# Tuning a minibinder against an X8 domain-containing protein

The target is an X8 domain-containing protein from rosids.

Target sequence: MGVVLLHADARRHGNGRNSNQKASSGGENTWCIAKPSTENLRLNGNINYSCSQKGVDCKPIQPGGTCYRPNTIVSHASYAMNLFYKAAGKNSWNCHFNGTGIIISENPSIGSCNYPM

Starting binder: MTEEELKDLIAFIANLIIRYSKIPESIPENKSMKERMKKIKEALEKGTFNKSKEDLEKIYKEAVDFVERKMQ

Here is the predicted structure of the unmutated complex.
């Protein structure tokens, strides 16, 4: 962990291991996911946009990929959006997606699907 | 939406609820919801989660509403 002291669990909100106050502002130890209530049309748009961006490889959400399961559009969109968020520099606006993105401070990985930081 | 797709959605949202540190267990509502989601996740993994499609839809809606209140 290369972060400053306040990220060394000085906060009693400590459910977020470190970097806790940065969840909504982006940065290190944050991820971008889709708001689960987002309609399929917008989630598809988010996938298409994110997967077409430089530095984003969406093979993991294709059949046979490590993030194909859970096989749901919200999971696939969240993974794709997070890849874009990371590739774009993890600024808060990189997770906006017209109001459908939410920055979280907890690793959303599930099963074989590992969300890169 | 199929029954299988709903179960996959519920697994996704349950995992998020269980792991999200900004849903602290010190608050009784949060602890109760995390415990509920752990039971559902375990039943899904064991193949023992047998609910009607209508019940699955209700469960998913409740879980989504909960997450969005807590993650804002």
């Amino acid at each position: 962990m290369g972060v400053v002291l306040l990220h060394a669990d000085a906060r009693r909100h400590g459910n977020g291991r470190n970097s806790n106050q940065k969840a909504s502002s982006g940065g290190e130890n944050t991820w971008c996911i889709a708001k689960p209530s987002t309609e399929n049309l917008r989630l598809n748009g988010n996938i298409n946009y994110s997967c077409s961006q430089k530095g984003v490889d969406c093979k993991p959400i294709q059949p046979g990929g490590t993030c194909y399961r859970p096989n749901t559009i919200v999971s696939h969109a969240s993974y794709a959006m997070n890849l874009f968020y990371k590739a774009a520099g993890k600024n808060s606006w990189n997770c906006h997606f017209n109001g459908t993105g939410i920055i979280i401070s907890e690793n959303p990985s599930i099963g074989s699907c590992n969300y890169p930081m | 939406m199929t029954e299988e797709e709903l179960k996959d959605l519920i697994a996704f949202i349950a995992n998020l609820i269980i792991r999200y540190s900004k849903i602290p267990e010190s608050i009784p509502e949060n602890k109760s919801m995390k415990e509920r989601m752990k039971k559902i996740k375990e039943a899904l993994e064991k193949g023992t989660f047998n609910k009607s499609k209508e019940d699955l839809e209700k469960i998913y809606k409740e879980a989504v509403d909960f997450v969005e209140r807590k993650m804002q």

Every effect below comes from comparing predicted interfaces, so structures and outcomes alike are computed rather than measured.

## The binder's loops and helix 3

Problem: The binder's loop residue S21 hydrogen-bonds to the target's E106. What does S21N do?

Solution: It is predicted to be tolerated, and the starting design remains the current lead. N21 keeps the hydrogen bond and also rests against E106, so one small polar side chain apparently substitutes for another.

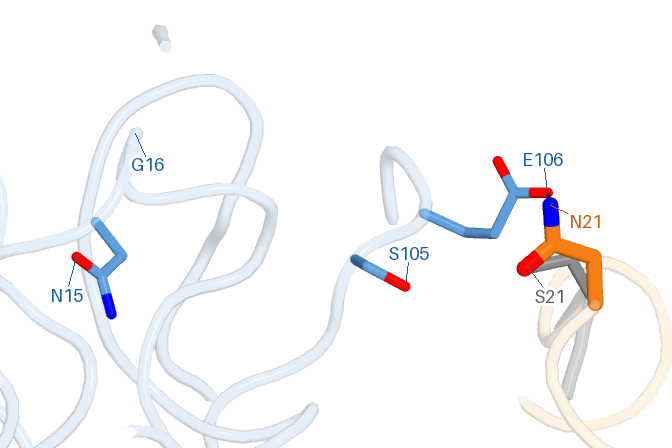
S21N, with the old side chain in gray, the new one in orange, and target residues N15, G16, S105 and E106 in blue. Throughout, dashed lines are the polar contacts of just the one model drawn; the discussion ignores those that don't recur across predictions.

Problem: N50, in a binder loop, has no lasting contact with the target. Does adding a negative charge with N50D matter?

Solution: No real difference is predicted, and the change is set aside. D50 makes no lasting contact either, probably lying too far away for its charge to count.

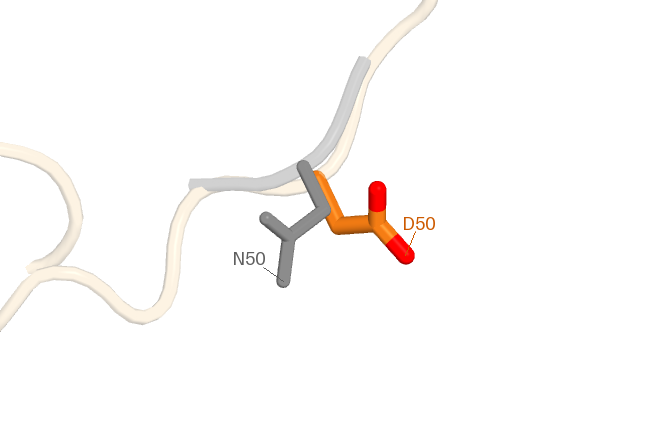
N50D, with the old binder overlaid on the new pose and no target residue near enough to draw.

Problem: V67, in binder helix 3, sits against the target's P36. How does the bulkier V67F fare?

Solution: It is predicted to stabilize the complex, and this mutant becomes the current lead. F67 retains P36 and also reaches the target's I33, suggesting that the ring covers more of a hydrophobic patch than valine can.

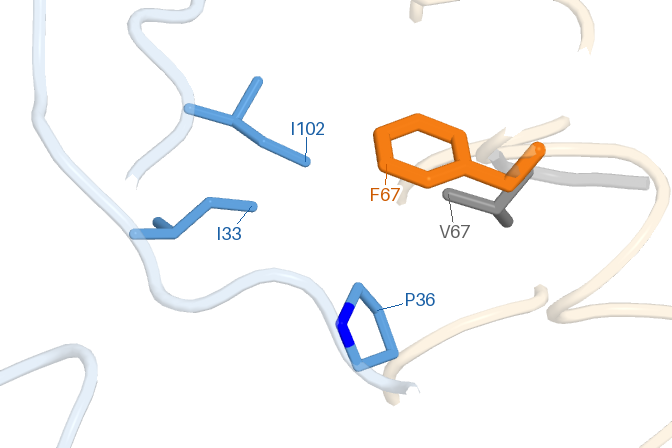
V67F beside target residues I33, P36 and I102.

Problem: Y60, in the same helix, only grazes the target's P36 and V74. What follows from Y60L?

Solution: The result is a large predicted loss, so Y60 stays. The mutant cannot be placed on the target with confidence, and tyrosine's faint contacts do not explain so large an effect.

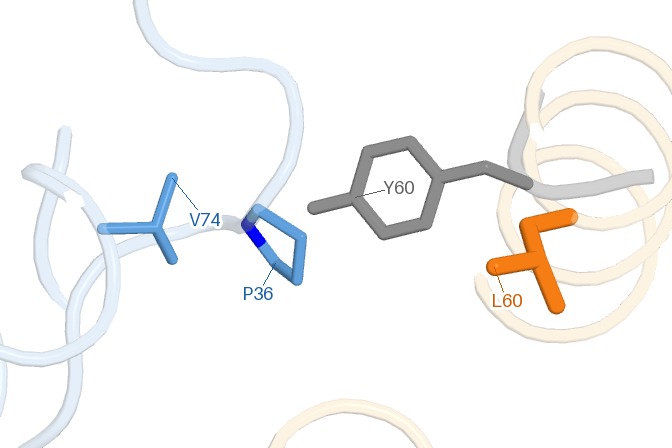
Y60L overlaid on the earlier design's pose, with target residues P36 and V74.

## Around the target's N107, S37 and I104

Problem: R19, in binder helix 1, hydrogen-bonds to the target's backbone at N107. What happens when R19N shortens it and removes its charge?

Solution: Predicted stability holds about level, and the current lead stands. N19 lies against the target's E106 instead, which may offset the missing bond.

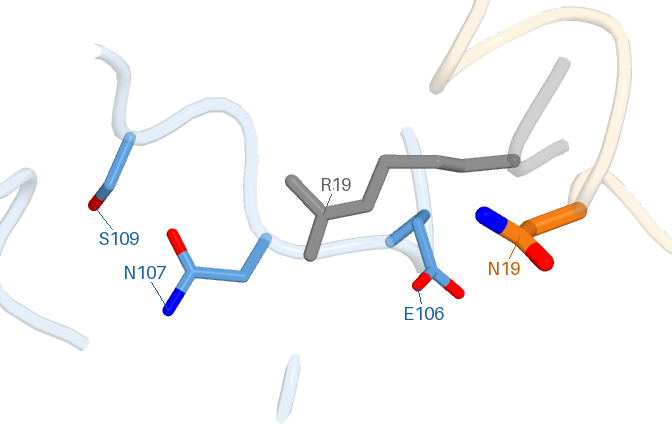
R19N with target residues E106, N107 and S109.

Problem: E68, in binder helix 3, touches the target's P36 and S37, hydrogen-bonding to both the side chain and backbone of S37. What is the effect of E68W?

Solution: It is predicted to destabilize the complex and is not kept. No reliable bound arrangement emerges. A plausible reason is that tryptophan's bulky ring cannot accept hydrogen bonds as a carboxylate does.

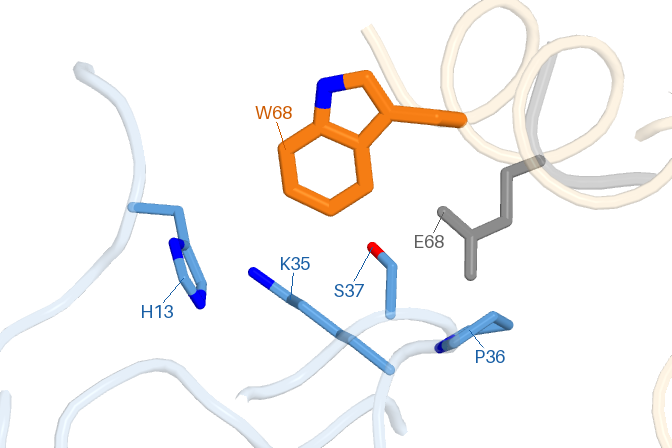
E68W with target residues H13, K35, P36 and S37.

Problem: The binder's loop residue Y20 leans on the target's I104 and E106. How does Y20Q compare?

Solution: It brings a large predicted gain and joins V67F in the current lead. Q20 touches the same two residues, while binder F12 gains contact with target S78, and binder N15 with target I110. The slimmer side chain may let helix 1 settle more closely.

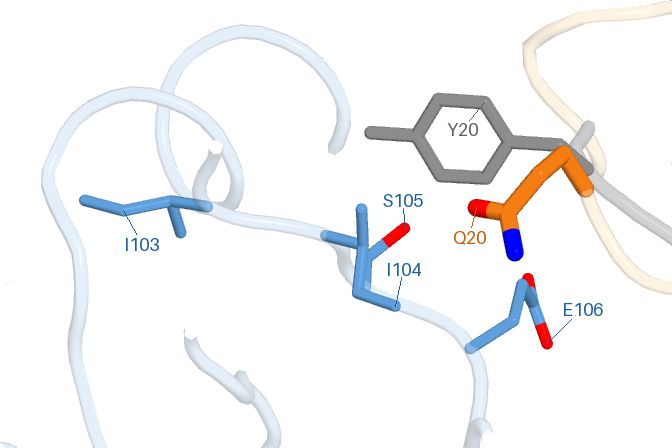
Y20Q beside target residues I103, I104, S105 and E106.

## Along helix 1 and its adjoining loop

Problem: I13, in binder helix 1, contacts the target's P36. Does trimming one carbon with I13V make a difference?

Solution: The change is predicted to be neutral and is not carried forward. V13 still meets P36, and binder L9 picks up target V74. Either branched hydrophobic residue seems sufficient.

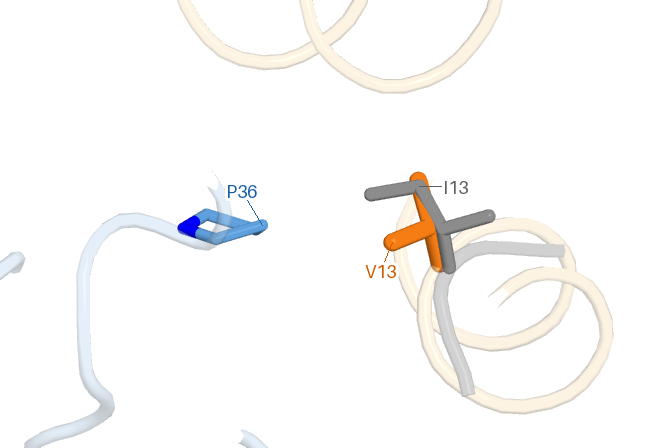
I13V next to the target's P36.

Problem: L9, also in helix 1, rests on the target's T72. What comes of removing its side chain with L9G?

Solution: This is predicted to be advantageous, and the current lead now includes it. G9 scarcely reaches T72, but binder D8 gains contact with target N71. Glycine usually costs a helix some stability, yet here the freed space may help its neighbor approach the target loop.

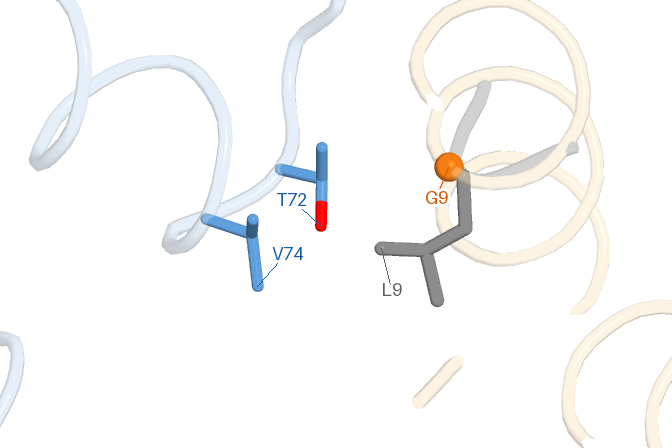
L9G with target residues T72 and V74.

Problem: D8, in binder helix 1, forms a salt bridge with the target's R69, touches its P70 and N71, and hydrogen-bonds to the N71 backbone. What does D8T do?

Solution: It is predicted to be highly damaging, so D8 is retained. T8 touches target P70 and T72 but makes neither polar link. Binder F12, I13 and R19 also lose their respective contacts with target S78, P36 and S109, suggesting that aspartate positions the whole helix.

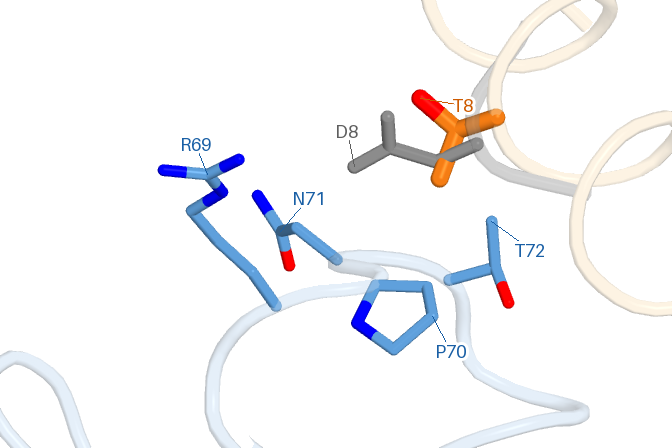
D8T with target residues R69, P70, N71 and T72.

Problem: In the current lead, R19 of helix 1 hydrogen-bonds to the target's backbone at both N107 and S109. How does R19K fare?

Solution: Neither gain nor loss is predicted, and arginine stays. K19 makes the same bonds, presumably because lysine is also a long, flexible donor. Since asparagine was tolerated earlier, the charge may be dispensable.

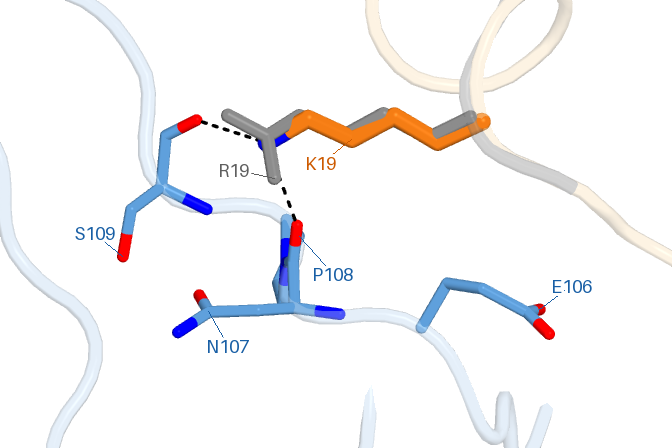
R19K alongside target residues E106, N107, P108 and S109.

Problem: The binder's loop residue S21 now hydrogen-bonds to target E106 through both backbone and side chain. What does S21N do in this setting?

Solution: Again it is predicted to be tolerated, without displacing the current lead. N21 lacks the backbone bond, but its side chain bonds to and lies against E106, which appears to compensate.

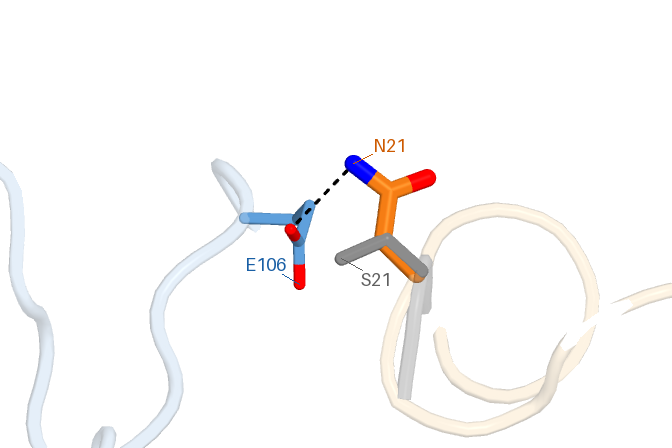
S21N beside the target's E106.

Problem: L16, in binder helix 1, nestles against the target's I33 and P108. What is the result of L16R?

Solution: The complex is predicted to be strongly destabilized, and the mutant is dropped. R16 touches P108 and bonds to its backbone but leaves I33. Binder E4 gains a salt bridge with target R69, while binder D8, F12 and N15 lose contacts with target N71, S78 and P108, respectively. A long, charged side chain probably fits this nonpolar spot poorly and shifts the helix.

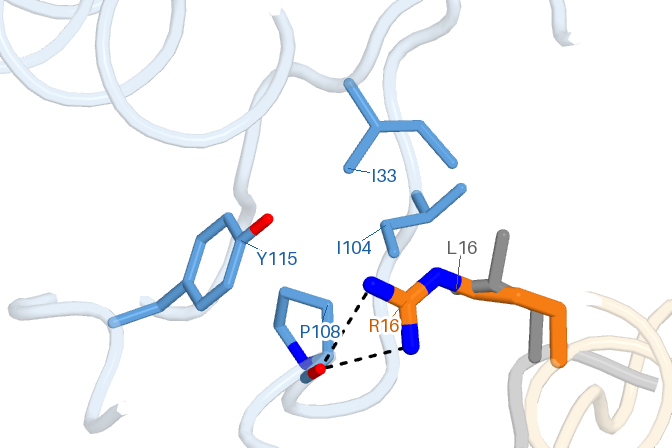
L16R among target residues I33, I104, P108 and Y115.

## The target's P36 and R69 loops

Problem: V64, in binder helix 3, touches the target's P36 and S37. What happens with the smaller V64A?

Solution: The predicted effect is negligible, leaving the current lead in place. A64 keeps only P36, and binder L16 loses target I33. Meanwhile, binder E5 and D8 pick up target T72, and binder Y60 hydrogen-bonds to the P36 backbone, so the shifts may cancel.

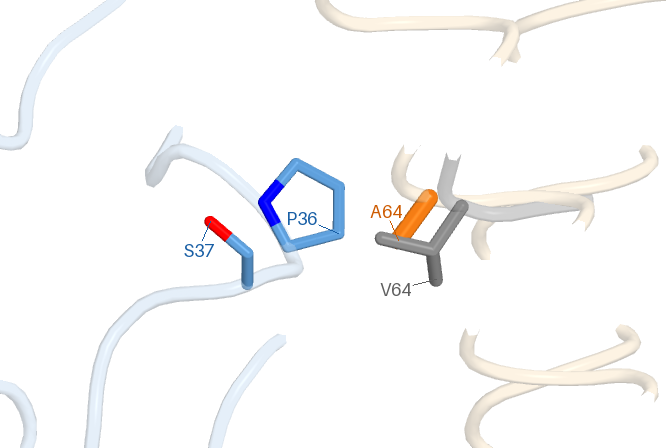
V64A with target residues P36 and S37.

Problem: Y60 of binder helix 3 still only brushes the target's P36 and V74. How does Y60V turn out?

Solution: It is predicted to be tolerated, though it is not adopted. V60 has no persistent target contact, and binder E4 gains a salt bridge with target R69. The contacts leave unclear why valine and leucine differ so much, and the two were tried in different leads.

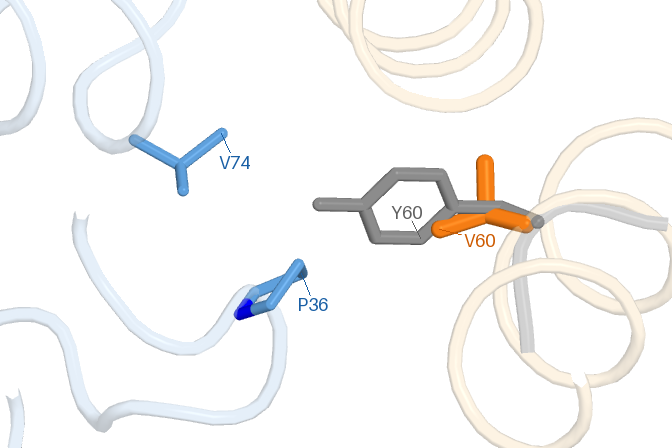
Y60V with target residues P36 and V74.

Problem: D8 of binder helix 1 holds the target's R69 by a salt bridge, with further contacts at P70 and N71. What does an aromatic ring do here, in D8Y?

Solution: A large loss is predicted, and the current lead is unchanged. Y8 hydrogen-bonds to R69 and touches P70, but the salt bridge and N71 contacts vanish. Binder F12, I13 and R19 lose the same contacts as with threonine, so both mutants point to a need for a compact, negatively charged side chain.

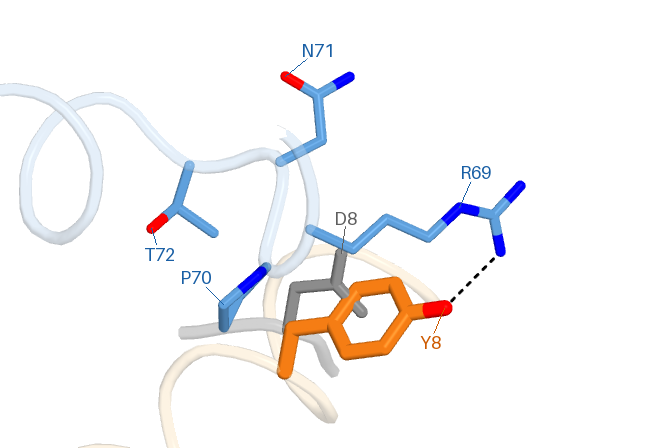
D8Y with target residues R69, P70, N71 and T72.

Problem: E68 of binder helix 3 still lies against the target's P36 and S37 and hydrogen-bonds to the latter. What follows from E68Y?

Solution: It is predicted to be severely damaging, so glutamate remains. Y68 hardly meets S37, and binder F67 loses target I33, although binder K41 gains target I110. As with tryptophan, a large ring seems unable to reproduce the carboxylate's hydrogen bonds.

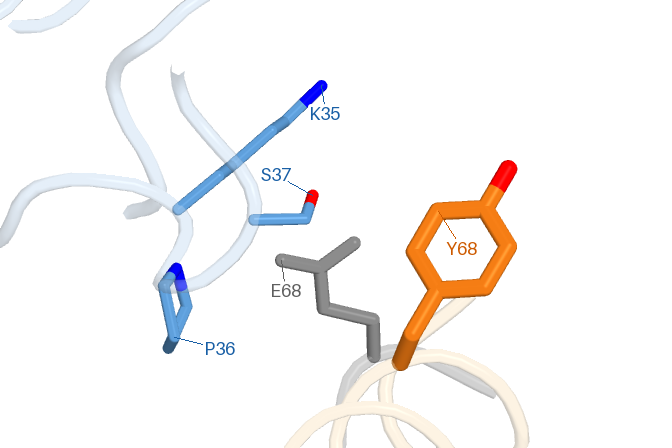
E68Y with target residues K35, P36 and S37.

## The interface as a whole

The best design carries L9G/Y20Q/V67F and is predicted to form a far more stable complex than the starting binder.

Final binder: MTEEELKDGIAFIANLIIRQSKIPESIPENKSMKERMKKIKEALEKGTFNKSKEDLEKIYKEAVDFFERKMQ

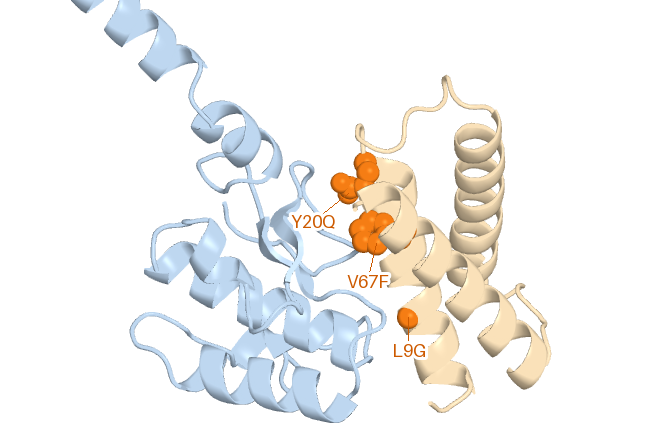
The final complex, with the target in pale blue, the binder in pale orange and the changes L9G/Y20Q/V67F as orange spheres.

The predictions favor two acidic anchors on the binder: D8 for the target's R69 and N71, and E68 for its S37. They also favor hydrophobic cover for the target's I33, P36 and P108, supplied by binder L16, an aromatic F67, and isoleucine or valine at position 13. Binder F12 and N15 contact the target too, but were never varied.

Less bulk is favored at binder positions 9 and 20, where glycine and glutamine outperform leucine and tyrosine. Positions 19 and 21 accept the polar alternatives tried, and position 64 accepts alanine. The predictions argue against threonine or tyrosine at 8, arginine at 16 and large aromatics at 68. They also suggest caution at 60, where a residue with little target contact can still be costly to replace.